A cysteine sits among leucines and a valine on a helix of the target, a histidine-rich-sounding but compact histone deacetylase domain-containing protein from a Methanosarcinales archaeon, beside a β-strand whose edge is available for pairing. We approach this site with an 84-residue minibinder. All the effects here are computational: predicted structures of the interface, rather than any assay, decide each outcome.

Target sequence: MHTQEMGTLDVHSEWKDVKVLNPMAGNNKDYIKEIENYIHDIRYVDIVGVSAGFDSYKKDMGKKLTTFDFYLIGRLIKKFTKRMGHGRRFAILEGGYYLPDLGKNVLAFCQGFE

Starting binder: MSKENLDKILKAVAKEQKSEAYIIFVIDSRENAKELEDLLRENGYKAKVVDLDGEDKLSEEEIRKIIIEARKNGEIVIFVDEKN

This is the structural model for those sequences.
């Protein structure tokens, strides 16, 4: 089973050019900075898609983000698409586990992203 | 979630180029989908569970219509596809 962290999207056929980011930083601040740096110099994209699996790593990567970081990431994508002049964004959120703590992270992302 | 159903969802979303956020959940357990629906509703969201692994498979166009109607109603869609 392939697992993915936030910010990864693999979309084709309906769009001209696809830019893909799969953040690899090992801590939350560097993870968010990696996203910020990637989108900083992008002049224009028609739409942003987020494909994320919450708690997809059992040991290491799925626990590096705080609940507030999920809010920040959602907010960051919203702000980026608004800067593009349109606000077009979607999220496909995958999850096999919806424990109480995971639910708070999902809600935080939704609040930032909406 | 099967790759086939995920591809249908992505193509449907691509044809819906609205200027606002579009949140979709794809879940492989009906029990977890119900828990998520309840959680979202407890926190002020409208949410709807849609089963994609039923006897009659949904086409891309049928999925698109579900998404359009959900957006009209302000609902977050939770697609369920149990792979067993």
């Amino acid at each position: 089973m392939h697992t993915q962290e936030m910010g990864t999207l693999d979309v084709h056929s309906e769009w001209k050019d696809v830019k893909v980011l799969n953040p690899m930083a090992g801590n939350n601040k560097d993870y968010i900075k990696e996203i910020e740096n990637y989108i900083h110099d992008i002049r224009y994209v028609d739409i942003v898609g987020v494909s994320a699996g919450f708690d997809s790593y059992k040991k290491d990567m799925g626990k590096k983000l705080t609940t507030f970081d999920f809010y920040l990431i959602g907010r960051l994508i919203k702000k980026f698409t608004k800067r593009m002049g349109h606000g077009r964004r979607f999220a496909i959120l995958e999850g096999g586990y919806y424990l109480p703590d995971l639910g708070k992270n999902v809600l935080a992302f939704c609040q930032g992203f909406e | 979630m099967s790759k086939e159903n995920l591809d249908k969802i992505l193509k449907a979303v691509a044809k819906e180029q609205k200027s606002e956020a579009y949140i979709i959940f794809v879940i492989d357990s009906r029990e977890n989908a119900k828990e998520l629906e309840d959680l979202l509703r407890e926190n002020g969201y409208k949410a709807k569970v849609v089963d994609l692994d039923g006897e009659d498979k949904l086409s891309e166009e049928e999925i698109r219509k579900i998404i359009i109607e959900a957006r009209k109603n302000g609902e977050i869609v939770i697609f369920v596809d149990e792979k067993n």

The binder lays its first strand along the target's Arg89 to Leu93. Its first helix covers Phe90 and Ile92, while its second helix and the following loop face the target helix bearing Leu107 and Cys110. Each step edits the parent, meaning the best design so far. Edited residues are always the binder's, and their contact partners the target's.

We begin with glutamate 35 to valine, in the second helix, where the glutamate grazes Tyr98. With this edit, the complex is predicted to form less readily. Valine makes no lasting contact; its poorer fit to a helix may matter more than the faint contact lost.

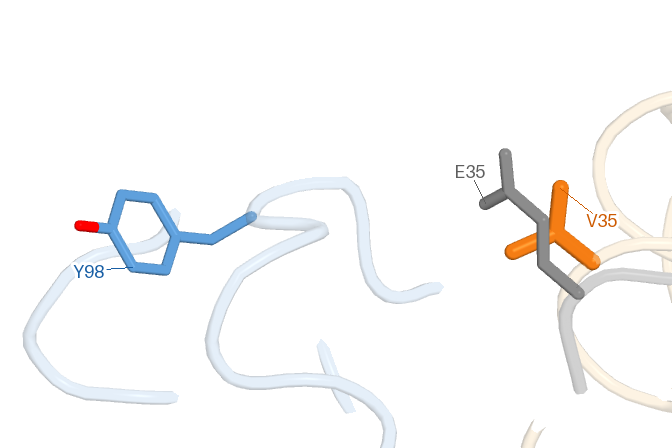
Glutamate 35 to valine near target Tyr98, with the old side chain gray, the new one orange and target residues blue. The close-ups each come from a single predicted structure, whose polar contacts are dashed; only those that persist from model to model count as bonds in the text.

The next step combines leucine 10 to tyrosine, alanine 21 to phenylalanine, tyrosine 22 to leucine and leucine 36 to lysine. The originals touch, respectively, Ile92; Arg89 and Phe113; Phe90 and the strand backbone; and, faintly, Val106. Predicted binding holds steady, so the parent stays. Binder Tyr10 adds a hydrogen bond to Ser51, Phe21 lies on Phe113 and Glu114, Leu22 keeps the old contacts, and Lys36 reaches Gly95 and Leu102, without net benefit.

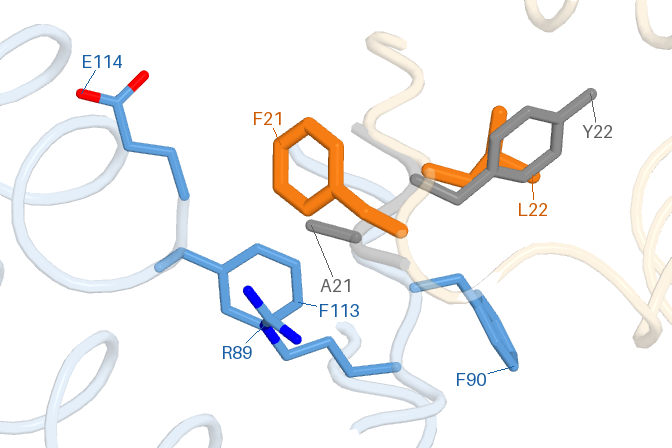
Tyrosine 22 to leucine and alanine 21 to phenylalanine, with target Arg89, Phe90, Phe113 and Glu114.

Now come serine 19 to arginine, glutamate 20 to tyrosine, valine 26 to aspartate and isoleucine 27 to phenylalanine. Binder Glu20 forms a salt bridge with Lys82, Val26 rests on Ile92 and pairs with Leu93, and the others only brush the target. Against the parent, this set likely loses on predicted binding. No reliable pose emerges. Losing the salt bridge and putting a carboxylate against Ile92 are both plausible causes.

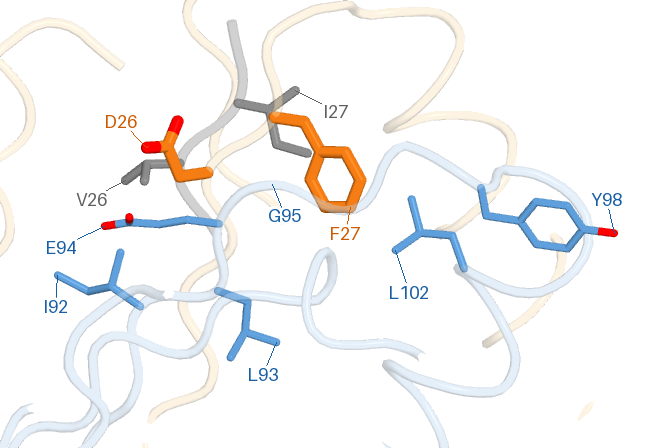
Valine 26 to aspartate and isoleucine 27 to phenylalanine, with target Ile92 through Gly95.

Lysine 11 to arginine changes a first-helix residue with no lasting contact. Relative to the parent, it probably binds the same in the model. The arginine reaches the target's Glu14, apparently too peripheral a contact to matter, and is not kept.

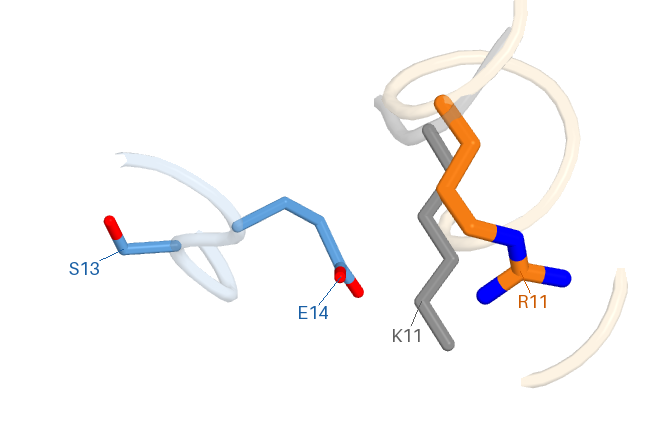
Lysine 11 to arginine, with target Ser13 and Glu14.

Isoleucine 23 to alanine shortens a strand side chain that sits against Cys110 and Phe113. The prediction is a worse binder, with no dependable placement on the target. A methyl group presumably cannot fill the hydrophobic space between the paired strands and the target helix.

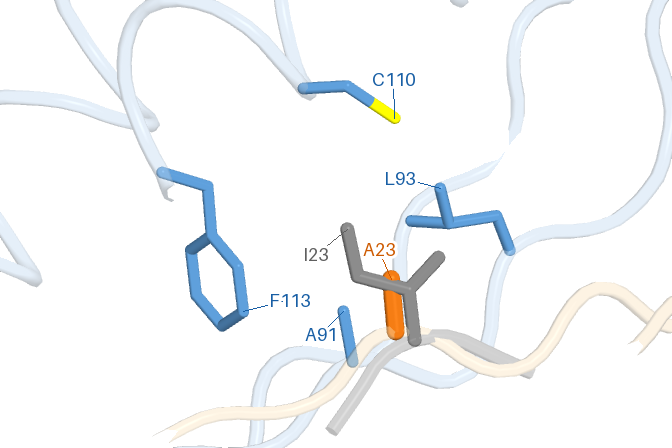
Isoleucine 23 to alanine, with target Ala91, Leu93, Cys110 and Phe113.

Next are alanine 12 to glycine, isoleucine 24 to glycine, isoleucine 27 to leucine and isoleucine 68 to leucine. Only Ile24 is properly engaged, through backbone hydrogen bonds to Ala91 and Leu93. The complex is expected to form less readily, and its pose is uncertain. I suspect Gly24, since glycine loosens a β-strand, but the edits are not separated.

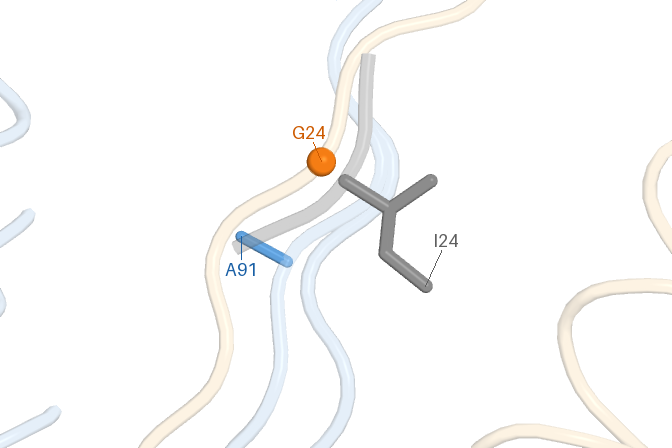
Isoleucine 24 to glycine, with target Ala91.

Asparagine 43 to serine alters a second-helix residue lying against Leu107. Computed binding deteriorates. Serine still touches Leu107, but nearby binder Tyr45 loses its packing on Glu114, so the shorter residue may support this corner less well.

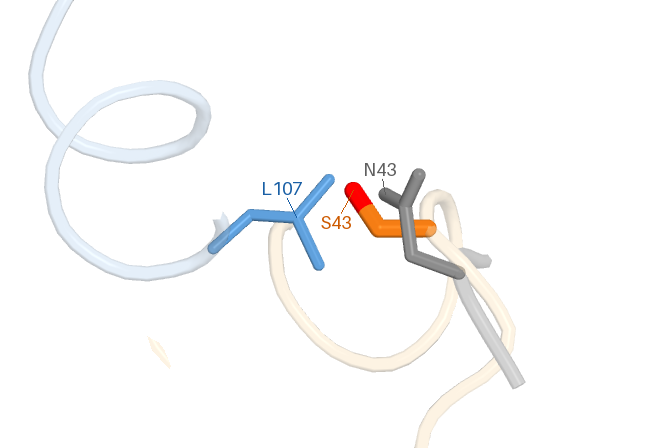
Asparagine 43 to serine, with target Leu107.

Tyrosine 22 to glutamine replaces a ring that leans on Phe90 while its backbone pairs with Arg89 and Ala91. Against the parent, the edit likely wins on predicted binding, and it is carried forward. Glutamine keeps the pairing and gives up Phe90, while binder Val26 gains a backbone hydrogen bond to Gly95. Perhaps a slimmer side chain lets the strands settle together more fully.

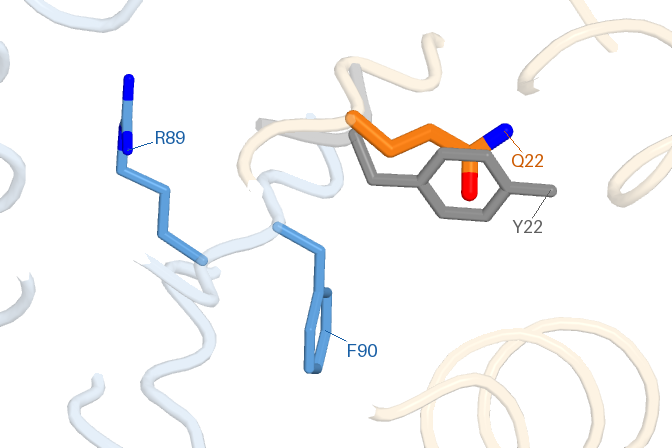
Tyrosine 22 to glutamine, with target Arg89 and Phe90.

Next door, alanine 21 to glutamate enlarges a residue touching Arg89. Relative to the new parent, it is predicted to bind worse. The glutamate does form a salt bridge with Arg89, but it also presses against Glu114, where like charges may cancel the benefit.

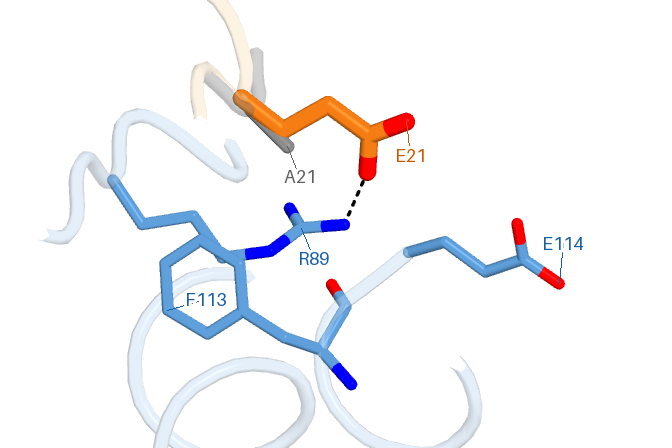
Alanine 21 to glutamate, with target Arg89, Phe113 and Glu114.

Tyrosine 45 to isoleucine removes a loop ring that covers Cys110 and Glu114 and hydrogen-bonds to Glu114 and the Gln111 backbone. The model suggests a worse binder. Isoleucine reaches only Leu107, and the Gly95 backbone bond disappears too. A short, branched side chain seems unable to span the end of the target helix.

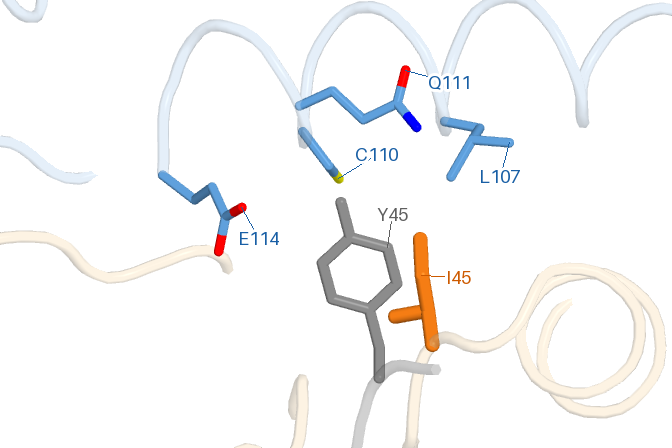
Tyrosine 45 to isoleucine, with target Leu107, Cys110, Gln111 and Glu114.

Leucine 10 to threonine comes with alanine 21, isoleucine 23 and phenylalanine 25, each to tryptophan. Binder Leu10 nestles among His12, Trp15, Phe90 and Ile92; Ala21 touches Arg89; Ile23 and Phe25 together cover Leu93, Val106, Cys110 and Phe113. The complex is predicted to form far less readily, with no credible pose. The tryptophans probably overfill the strand's packing face, though shrinking Leu10 may contribute.

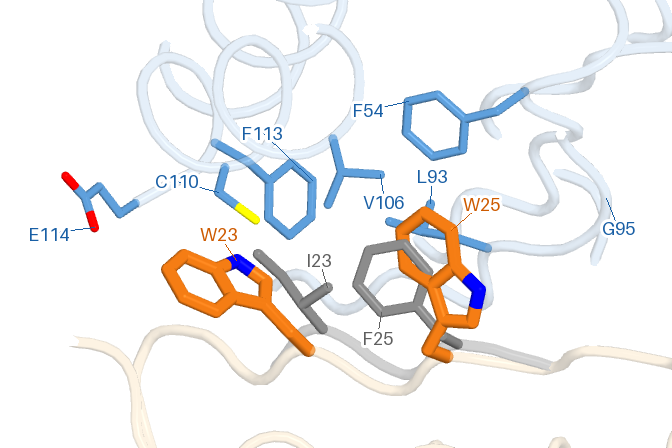
Phenylalanine 25 and isoleucine 23 to tryptophan, with target Leu93, Val106, Cys110 and Phe113.

Phenylalanine 25 to aspartate, alone, replaces the ring seated on Leu93, Val106 and Cys110. Predicted binding deteriorates sharply, and the model cannot place the binder with confidence. The likely cost is twofold: lost hydrophobic packing and a charge stranded among nonpolar groups.

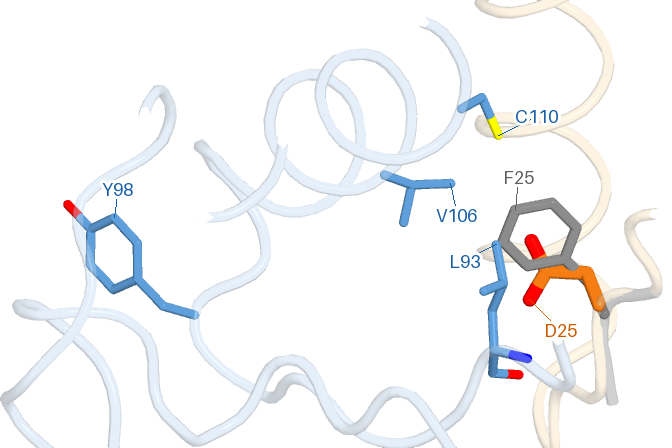
Phenylalanine 25 to aspartate, with target Leu93, Tyr98, Val106 and Cys110.

Asparagine 32 to phenylalanine changes a second-helix residue that lies along Gly96, Tyr97 and Tyr98, hydrogen-bonding to the Gly96 backbone. Against the parent, it likely ties on computed binding and is not kept. The ring moves onto Gly95 and Leu102, apparently an even trade of polar contact for packing.

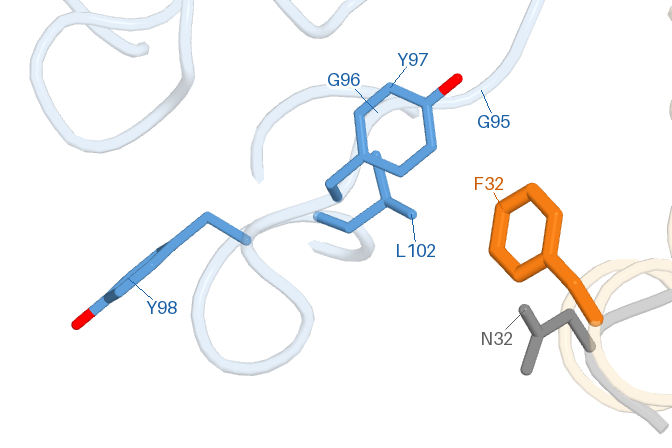
Asparagine 32 to phenylalanine, with target Gly95 through Tyr98 and Leu102.

A turn along, leucine 36 to glutamine replaces a side chain resting on Tyr98. This is predicted to bind better, and it becomes the parent. Glutamine shifts to Leu102, while binder Ile23 gains Leu93 and Tyr45 regains Leu107. A small reseating of the hydrophobic core may be responsible. The Gly95 backbone bond is lost, so it appears dispensable.

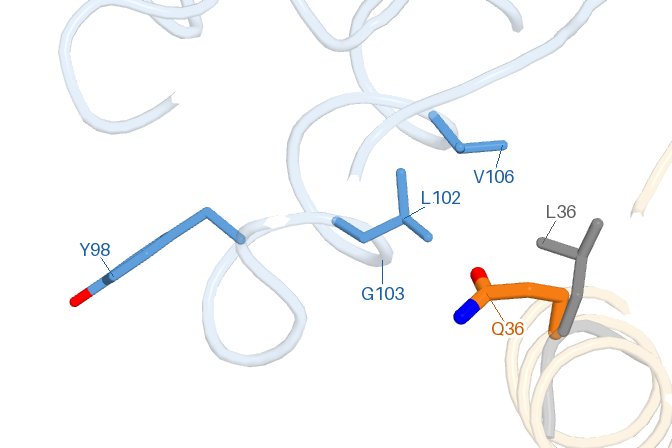
Leucine 36 to glutamine, with target Tyr98, Leu102, Gly103 and Val106.

Now we combine alanine 12 to glycine, isoleucine 24 to valine, valine 26 to leucine and tyrosine 45 to phenylalanine. Binder Ala12 has no steady partner, Ile24 and Val26 pair with the target strand and touch Ile92, and Tyr45 packs and hydrogen-bonds at the helix end. The prediction is a better binder, and all four edits are kept. Strand pairing survives, Phe45 spans Leu107, Cys110, Gln111 and Glu114 without a hydroxyl, and the binder's first helix gains contacts, with Lys3 forming a salt bridge to Glu94 and Leu6 meeting Ile92. No single edit can take the credit.

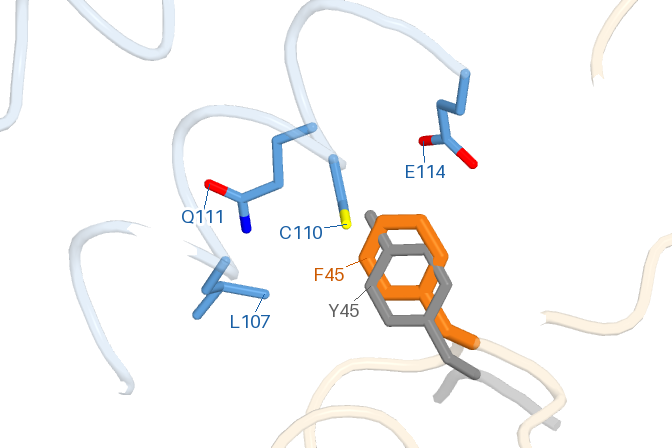
Tyrosine 45 to phenylalanine, with target Leu107, Cys110, Gln111 and Glu114.

Alanine 14 to leucine enlarges a first-helix residue that just brushes Trp15, Ile47 and Arg88. The complex is expected to form less readily. Leucine packs against Ile47, Arg89 and Phe90, yet binder Leu40 loses Cys110 across the interface. The added bulk may nudge the binder out of its seat.

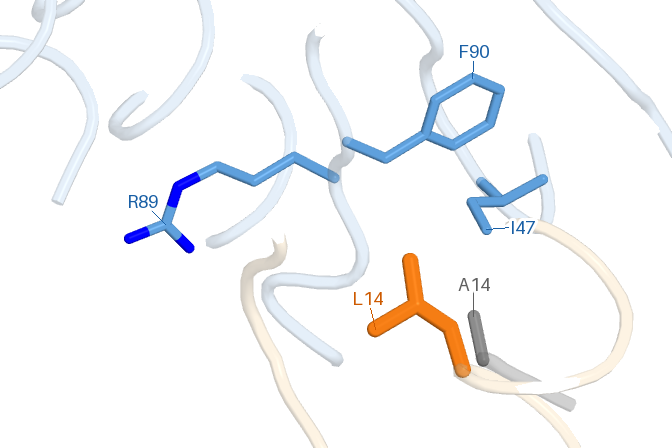
Alanine 14 to leucine, with target Ile47, Arg89 and Phe90.

Glutamate 20 to isoleucine joins alanine 21 to serine, isoleucine 23 to threonine and leucine 39 to tyrosine. Binder Glu20 forms salt bridges with Lys82 and Arg89, Ala21 touches Arg89, Ile23 sits on Leu93, Cys110 and Phe113, and Leu39 meets Gly103. Modelled binding deteriorates greatly. Ile20 retains only its backbone bond, and Thr23 abandons the hydrophobic patch for a hydrogen bond to Glu114. Either loss could outweigh the new reach of Tyr39 to Leu107.

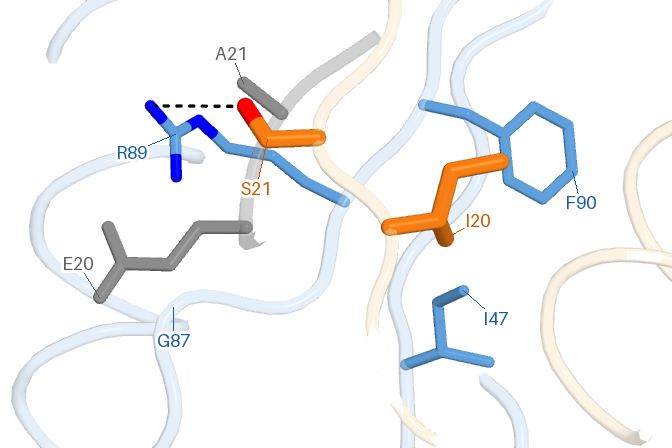
Glutamate 20 to isoleucine and alanine 21 to serine, with the old binder laid onto the new pose beside target Ile47, Gly87, Arg89 and Phe90.

Then come aspartate 7 to glutamate, alanine 21 to serine, leucine 26 to lysine and phenylalanine 45 to histidine. The originals touch, respectively, Phe90, Arg89, the strand at Ile92 and Leu93, and the helix end. Against the parent, the set likely ties on predicted binding, so the parent stays. Binder Ser21 and Lys26 keep the old contacts, His45 trades packing for a hydrogen bond to Glu114, and Glu7 reaches Ile92 but nears the target's negative Asp10. Gains and losses may balance.

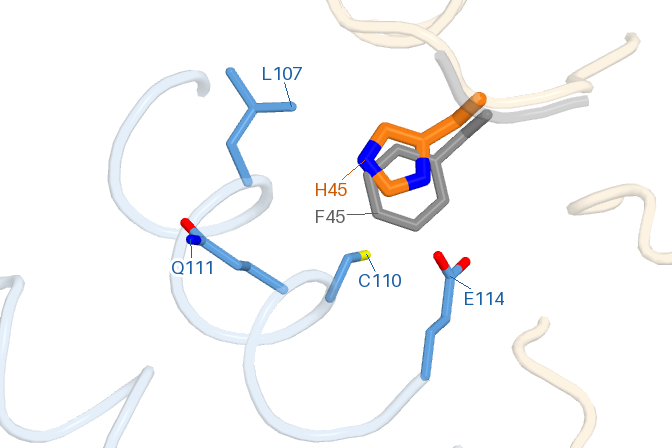
Phenylalanine 45 to histidine, with target Leu107, Cys110, Gln111 and Glu114.

The best design therefore carries Gly12, Gln22, Val24, Leu26, Gln36 and Phe45. It is predicted to bind far better than the start, with a confidently modelled interface.

Final binder: MSKENLDKILKGVAKEQKSEAQIVFLIDSRENAKEQEDLLRENGFKAKVVDLDGEDKLSEEEIRKIIIEARKNGEIVIFVDEKN

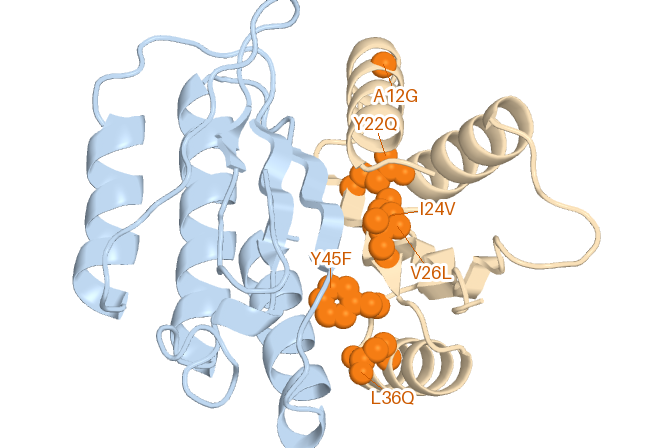
The whole final complex, with the target pale blue, the binder pale orange and side chains that differ from the start as orange spheres.

The predictions favor a binder that extends the target's sheet, pairing with Arg89, Ala91 and Leu93 through its own positions 20, 22, 24 and 26. Glutamine serves better than tyrosine at 22, and a strand-forming residue such as valine suits 24. The clearest side-chain needs are binder Ile23 and Phe25, hydrophobic groups sized for the patch formed by the target's Leu93, Val106, Cys110 and Phe113.

Around that core, the models favor a ring at binder position 45 near Glu114, glutamine at 36, and Asn43 against Leu107. Binder Leu6 and Leu10 cover Ile92 on the other face, while Glu20 meets Lys82 and Arg89 and Lys3 meets Glu94, though no edit tests these alone. Avoid shrinking 23, putting an acid at 21 or 25, or enlarging 14. On the weaker evidence of combined edits, also avoid glycine or tryptophan within the pairing strand and aspartate at 26.